User: A binder has to pay for stripping water from a site that mixes greasy side chains, charges and exposed backbone across helices and loops. How can a 94-residue minibinder do that on this helix-turn-helix protein from Chitinophagaceae?

Target: MGIHVMIISPSRSKLRQGIMASSEQRELLLKLNECRSSMFHYKKIDVKQLAALMHMSRATLYRKLKSVTDLTPSEWINEAKMKRAAELLAEGRYRAFQVARMLGFTSQSSFGKMFLKQYKVTPATYQRMEVMANQSYAPALETTPEQ

Starting binder: GPTAEEVAERALELIDRVRRAPGIPEVIRAAFLRMARKALEAARIFRRRRGPGARLTERDLATLRAMVRDMEAFYREPIGPLPPELRALRRVLD

Backbone model:
């Protein structure tokens, strides 16, 4: 169910009070989504960088992020790193140690443990499965069998 | 030989089974469902090309068999023994 503000005939005032009660929270979530998209253009991704991208002090970021996501900034960054790691592994161009290095982990072991905790499979297994699942059959589907 | 409709029906049954199956890591479930949906889409493409109720050609079957073979290989490692619905899909293509 989206946060979309669909007007319901007998309860239109509820829409303004209940669903839209925190435009500040909605704006914060939108900015976080934008940051997630752009943060991997930087070589180092940490709380200091996130606070800068959000135009906030680290203390303000902590309070606001905790209130809307129930995560600390470090936890949020780690989840974003794991999502990015999954994307990179699925491309099939990088081995797990390269992905760990690209995302700022000092050891492949710590990267692997965090990835397994998040996704319940190892990075190597995830990569193997995603590469297989993304295999294209388009050339075969575009050919005419009789000709 | 099978029709595209028969293959699509088996693929839909497989999708429904795997969507509901317990104990599958969600990223693995999602990846397998993408594979099963490719087989369903292939069947729908072949139906459009051959017309309703028409038998699939050997080339169509070869493509679908490759997809099923890949699904079987995928399923065994991270999930486990093949479900009856995947075996049924294999049988229709044999």
């Amino acid at each position: 169910m989206g946060i979309h503000v669909m007007i319901i005939s007998p309860s239109r005032s509820k829409l303004r009070q209940g669903i839209m009660a925190s435009s500040e929270q909605r704006e914060l979530l939108l900015k976080l989504n934008e940051c997630r998209s752009s943060m991997f253009h930087y070589k180092k991704i940490d709380v200091k960088q996130l606070a800068a991208l959000m135009h906030m002090s680290r203390a303000t970021l902590y309070r606001k992020l905790k209130s809307v996501t129930d995560l600390t900034p470090s936890e949020w960054i780690n989840e974003a790193k794991m999502k990015r790691a999954a994307e990179l592994l699925a491309e099939g161009r990088y081995r797990a140690f390269q992905v760990a290095r690209m995302l700022g982990f000092t050891s492949q072991s710590s990267f692997g443990k965090m990835f397994l905790k998040q996704y319940k499979v190892t990075p190597a297994t995830y990569q193997r499965m995603e590469v297989m699942a993304n295999q294209s059959y388009a050339p075969a589907l575009e050919t005419t069998p009789e000709q | 030989g099978p029709t595209a409709e028969e293959v699509a029906e088996r693929a839909l049954e497989l999708i429904d089974r795997v969507r509901r199956a317990p104990g599958i890591p969600e990223v693995i479930r999602a990846a397998f469902l993408r594979m099963a949906r490719k087989a369903l889409e292939a069947a729908r493409i072949f139906r459009r090309r051959r017309g309703p109720g028409a038998r699939l050609t050997e080339r169509d079957l070869a493509t679908l068999r490759a997809m099923v073979r890949d699904m079987e290989a995928f399923y065994r490692e991270p999930i486990g023994p093949l479900p009856p619905e995947l075996r049924a899909l294999r049988r229709v293509l044999d």

Advisor: Each substitution can be judged against the parent sequence, meaning the best design so far. All structures and outcomes here come from computer prediction, not laboratory measurement.

User: What does K38E do, in the binder's second helix?

Advisor: Lys38 hydrogen-bonds to the backbone of the target's Ala133 and Gln135. With glutamate, predicted binding is much weaker, and no reliable pose emerges. Lysine can donate hydrogen bonds to backbone carbonyls, whereas a carboxylate probably repels them.

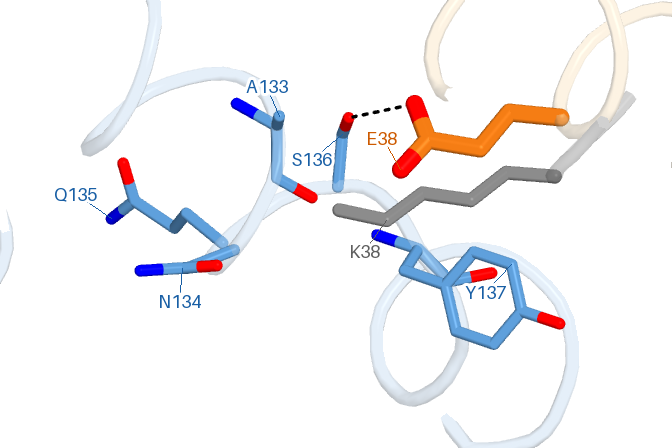
K38E beside target Ala133 and Gln135, with the old side chain gray, the new one orange and target residues blue. Only one of the repeated predictions is pictured each time, with dashes for its possible hydrogen bonds; some don't hold up in repeat predictions, and the text doesn't count them.

User: And V27P, early in that helix?

Advisor: Val27 rests against the target's Tyr119 and Tyr126. This candidate has weaker predicted binding. Proline keeps Tyr119 but loses Tyr126, and contacts shift elsewhere, with binder Ile28 leaving target Val121. Its rigid ring may distort the start of the helix.

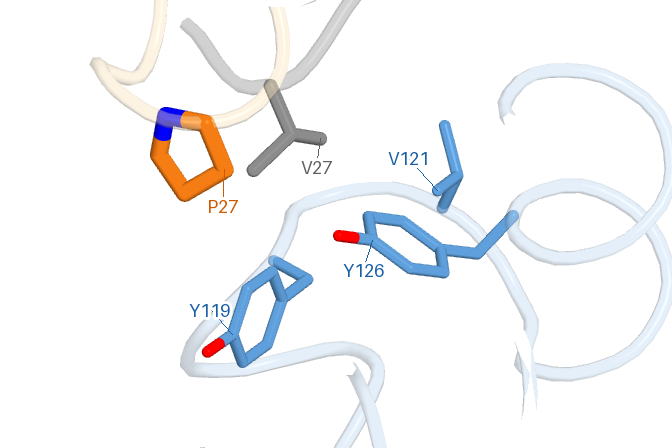
V27P with target Tyr119, Val121 and Tyr126.

User: What about I28Y next door?

Advisor: Ile28 packs against Val121 and Met129 of the target. Predicted binding is weaker with tyrosine. The ring keeps both and adds Thr125, but binder Pro25 and Pro78 lose contacts, so its bulk may push neighbors out of place.

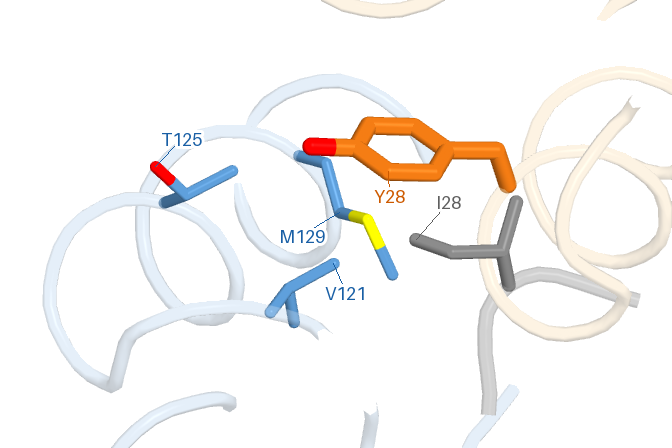
I28Y with target Val121, Thr125 and Met129.

User: How does R50F fare?

Advisor: Arg50, late in the second helix, has no lasting contact with the target. Predicted binding stays about the same. Phenylalanine reaches target Thr143, Thr144 and Pro145, while binder Phe46 and Arg49 lose hold of Leu141. The gain and loss may cancel, and the parent sequence stays.

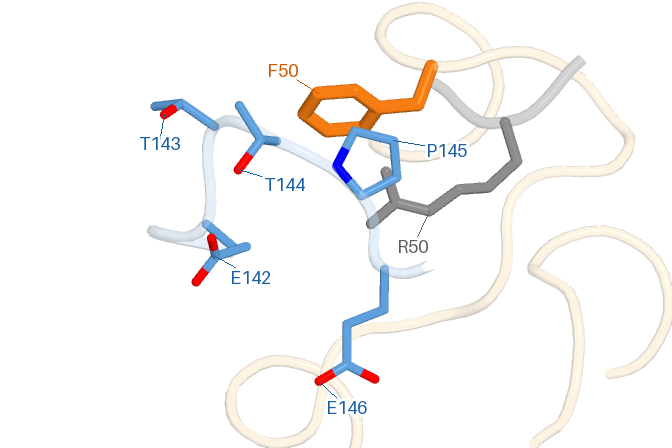
R50F near target Thr143, Thr144 and Pro145.

User: What happens with A31K?

Advisor: Ala31, also in the second helix, only grazes the target's Glu130 and Ala133. Lysine makes predicted binding much weaker. It forms a salt bridge with Glu130 and packs against Tyr126, Met129 and Ala133, so the contacts alone don't explain the drop. Partly burying a charge may cost more than the bridge repays.

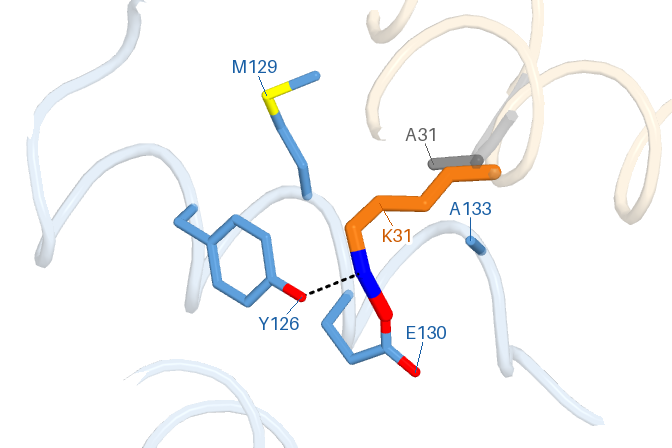
A31K among target Tyr126, Met129, Glu130 and Ala133.

User: And M67W, in the third helix?

Advisor: Met67 lies against target Tyr137 and Leu141. Here predicted binding is much weaker, and the complex cannot be placed with confidence. A rigid indole probably fails to fit where flexible methionine does.

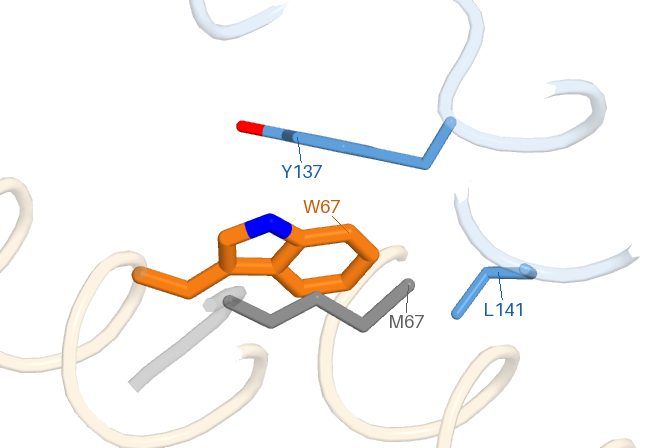
M67W with target Tyr137 and Leu141.

User: What does P78F do, further along that helix?

Advisor: Pro78 touches the target's Met129. Predicted binding is stronger, and this candidate becomes the parent sequence. Phenylalanine spreads across Thr125, Arg128, Met129 and Met132, while binder Val27 gains Val121 and Met129, and Pro25 eases away from Lys120. The ring likely covers a methionine-rich surface that proline leaves largely exposed.

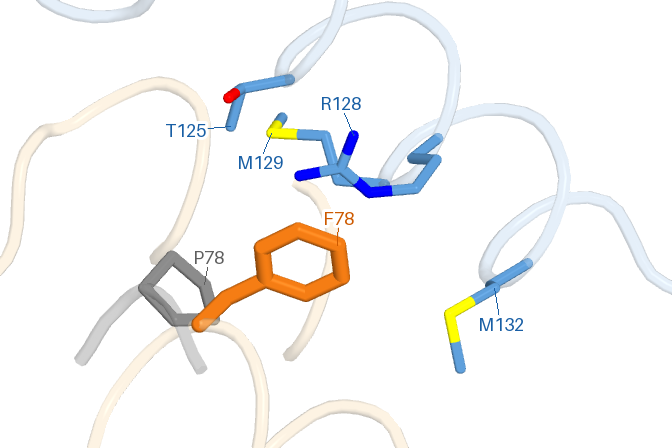
P78F against target Thr125, Arg128, Met129 and Met132.

User: How about P52E?

Advisor: Pro52 sits in a binder loop with no persistent target contact. Predicted binding is essentially unchanged. Glutamate finds no partner either, presumably remaining in water, and is not kept.

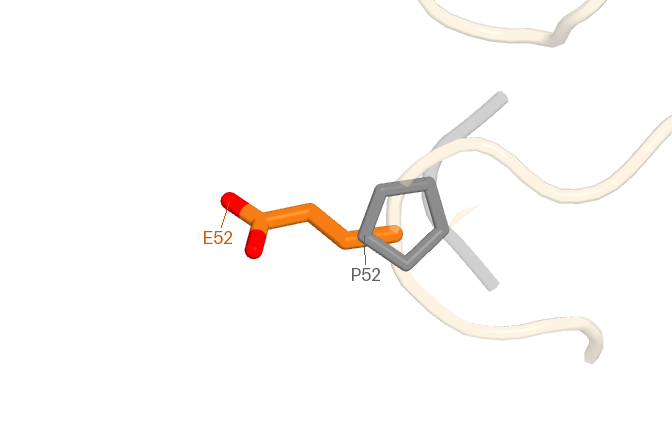
P52E, with no target residue close enough to draw.

User: What comes of R34A?

Advisor: Arg34, in the second helix, forms a salt bridge with target Glu130. The result is weaker predicted binding. Alanine makes no steady contact, which suggests that the lost charge pair matters.

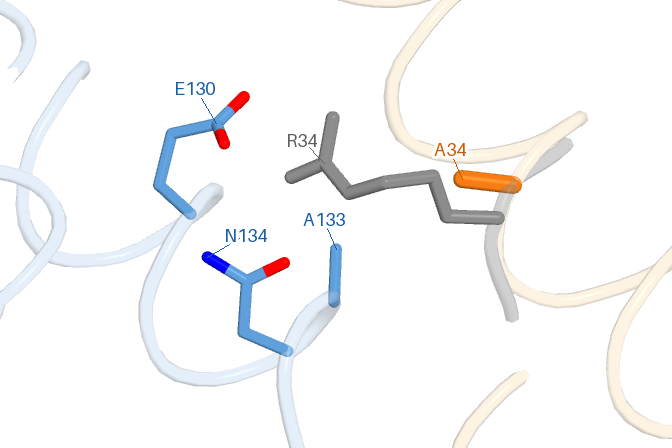
R34A near target Glu130, Ala133 and Asn134.

User: And P25I?

Advisor: In the parent sequence, Pro25, in the loop before the second helix, just brushes target Lys120. Isoleucine gives stronger predicted binding and is carried forward alongside Phe78. It packs against Lys120 and Val121, though binder Val27 gives up Val121. A branched hydrocarbon plausibly suits both the valine and the nonpolar stem of the lysine.

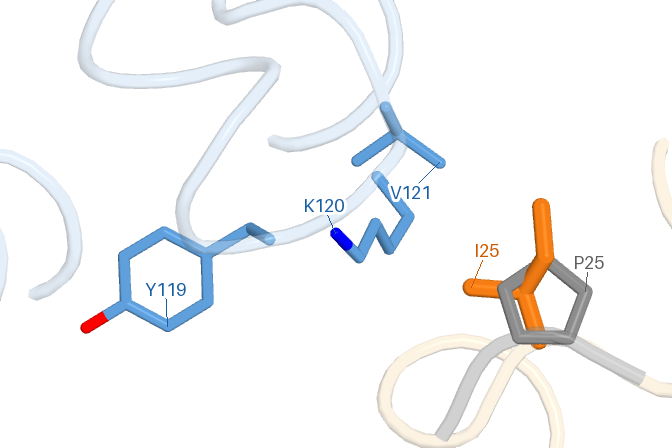
P25I beside target Tyr119, Lys120 and Val121.

User: What does E77M change?

Advisor: Glu77, in the third helix, packs against target Arg128 and forms a salt bridge with it. Predicted binding holds about level. Methionine gives up the bridge but lies against Arg128 and Met132, so packing may compensate for the charge pair. The parent sequence keeps glutamate.

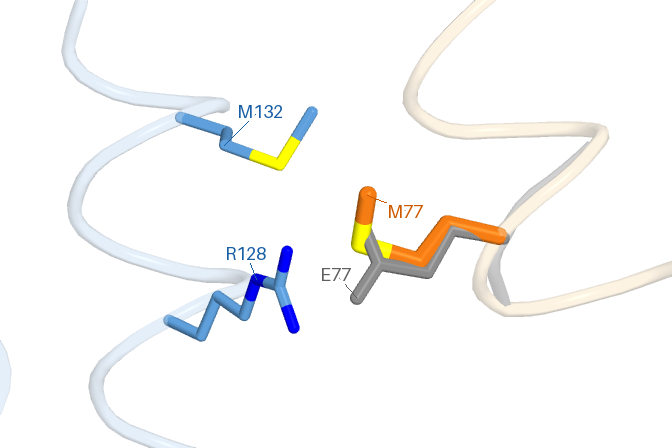
E77M with target Arg128 and Met132.

User: What about R34W?

Advisor: This again replaces the arginine paired with target Glu130. Predicted binding is much weaker, with no dependable pose. Tryptophan, like alanine, cannot make the salt bridge, and its bulk may add a clash that explains the larger loss.

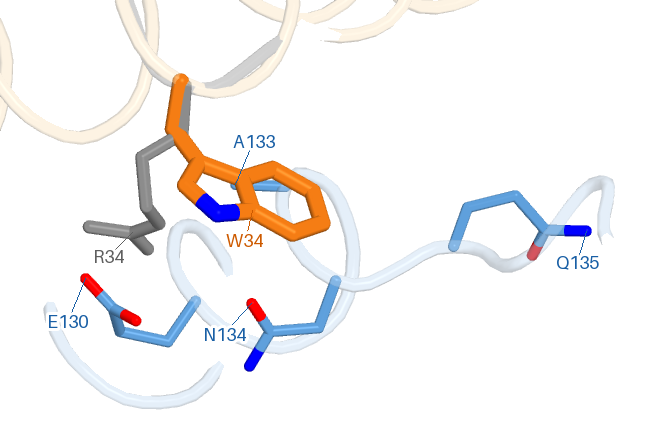
R34W, laid onto the earlier design's pose, near target Glu130, Ala133 and Asn134.

User: How does A66P fare in the third helix?

Advisor: Ala66 makes only glancing contact with target Tyr137. There is little change in predicted binding. Proline skims the same ring, binder Thr63 gains Leu141, and Arg49 loses a hydrogen bond to the backbone of target Ala140. Proline often disrupts helices, and the contacts don't show why it is tolerated here. It is not adopted.

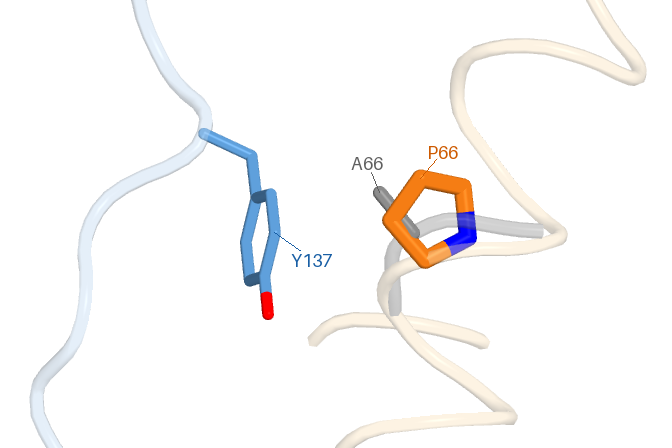
A66P next to target Tyr137.

User: And I45K?

Advisor: Ile45, in the second helix, scarcely reaches target Leu141. Predicted binding remains similar, so the parent sequence stands. Lysine has no stable target contact and can probably keep its charge in water. Binder Arg49 again loses its bond to Ala140, apparently at little cost.

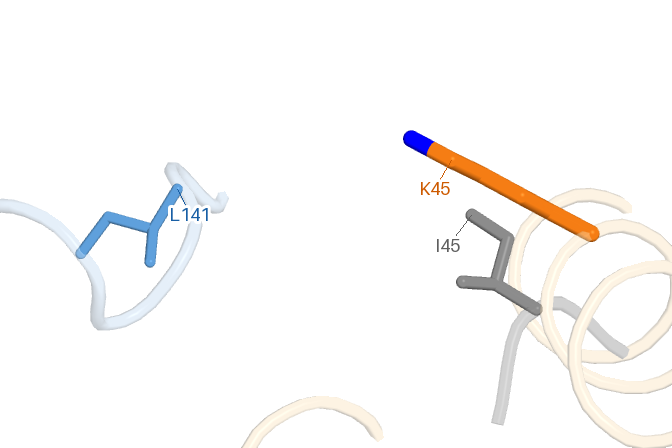
I45K near target Leu141.

User: What does T63I do?

Advisor: Thr63, in the third helix, sits against target Ala140. The substitution leaves predicted binding about where it is. Isoleucine touches both Ala140 and Leu141, while binder Arg49 loses its backbone bond. Extra packing on this part of the target seems to bring little, and threonine stays.

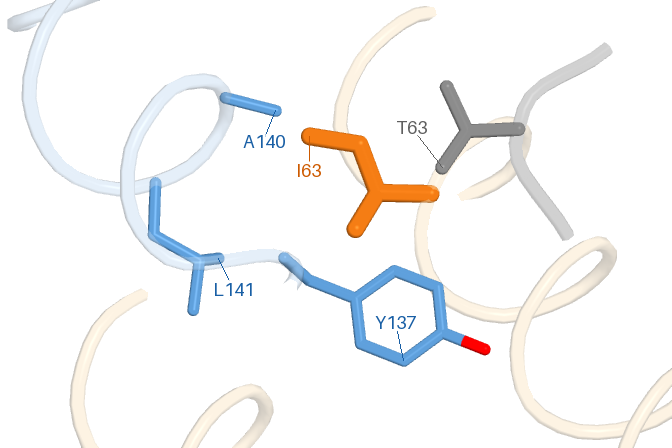
T63I with target Tyr137, Ala140 and Leu141.

User: What about A8E, in the first helix?

Advisor: Ala8 makes no regular contact with the target. Predicted binding hardly moves. Glutamate makes none either, likely being too far from the interface to matter, and is not carried forward.

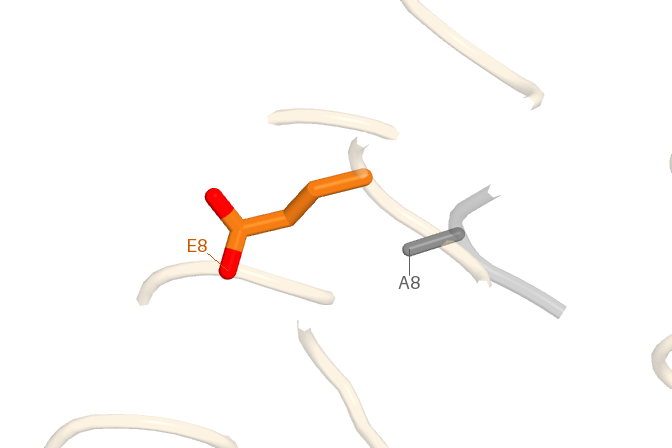
A8E, with no target residue within drawing range.

User: And V27A?

Advisor: Val27 now touches the target's Tyr119, Tyr126 and Met129. Predicted binding is about the same, and valine is retained. Alanine holds only Tyr126, so the other contacts appear dispensable. That points to backbone shape, or the loss of Tyr126, as proline's problem here, although that candidate has a different parent sequence.

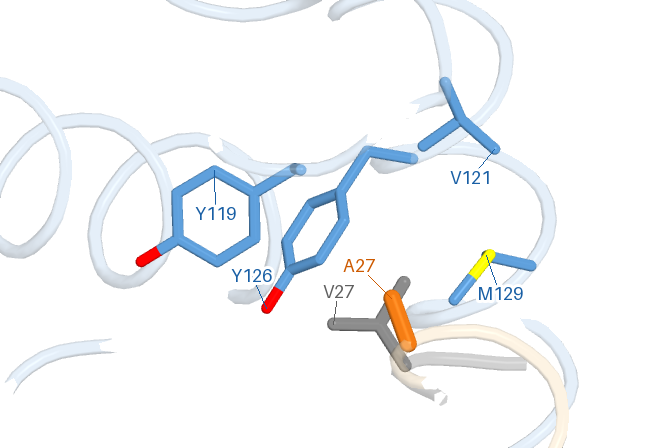
V27A with target Tyr119, Tyr126 and Met129.

User: How does A31L turn out?

Advisor: Ala31 lightly touches target Met129, Glu130 and Ala133. Leucine brings no clear change in predicted binding and is not kept. It packs against those same residues, while binder Ile25 loses Val121 and Val27 trades Met129 for it. Since a larger side chain fits, lysine's penalty more likely reflects charge or length than bulk alone.

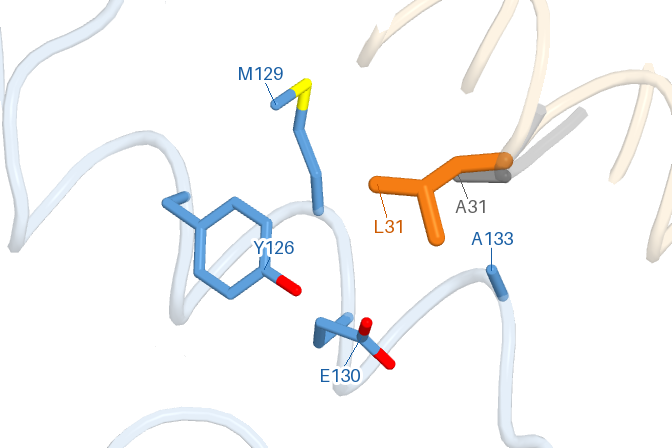
A31L among target Met129, Glu130 and Ala133.

User: Which design is best overall?

Advisor: The one carrying P78F and P25I. Its predicted binding is much stronger than that of the starting binder, and its interface is modelled with confidence.

Final binder: GPTAEEVAERALELIDRVRRAPGIIEVIRAAFLRMARKALEAARIFRRRRGPGARLTERDLATLRAMVRDMEAFYREFIGPLPPELRALRRVLD

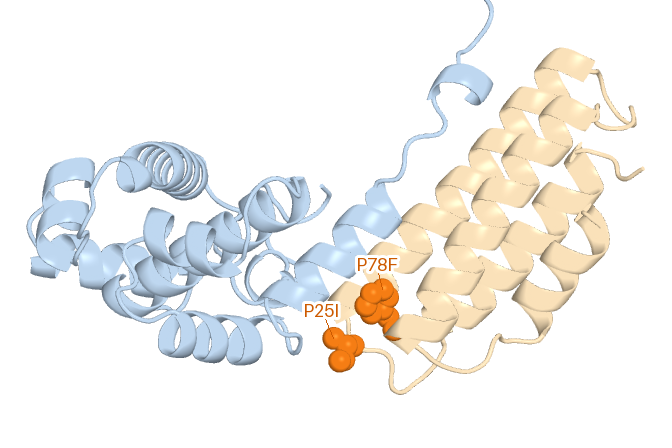
The whole final complex, with the target pale blue, the binder pale orange and the side chains that differ from the start as orange spheres.

User: So what does this target want from a binder?

Advisor: The predictions favor nonpolar cover combined with well-placed positive charges. On the binder, that means an aromatic ring at 78 over target Met129 and Met132, a branched hydrocarbon at 25 against Lys120 and Val121, isoleucine at 28, and flexible methionine at 67 beside Tyr137. Lys38 should face the backbone of Ala133 and Gln135, and Arg34 should pair with Glu130. Binder Phe74, Asp70 and Phe46 also contact the target, but their contributions are untested.

The predictions disfavor an acid at 38, removing the arginine at 34, lysine at 31, proline at 27, and large rings at 28, 34 or 67. Binder positions 8, 45, 50, 52, 63, 66 and 77 tolerate the substitutions tried, without gain. More contacts alone are no guarantee of stronger predicted binding: a new side chain has to suit the surface and leave its neighbors in place.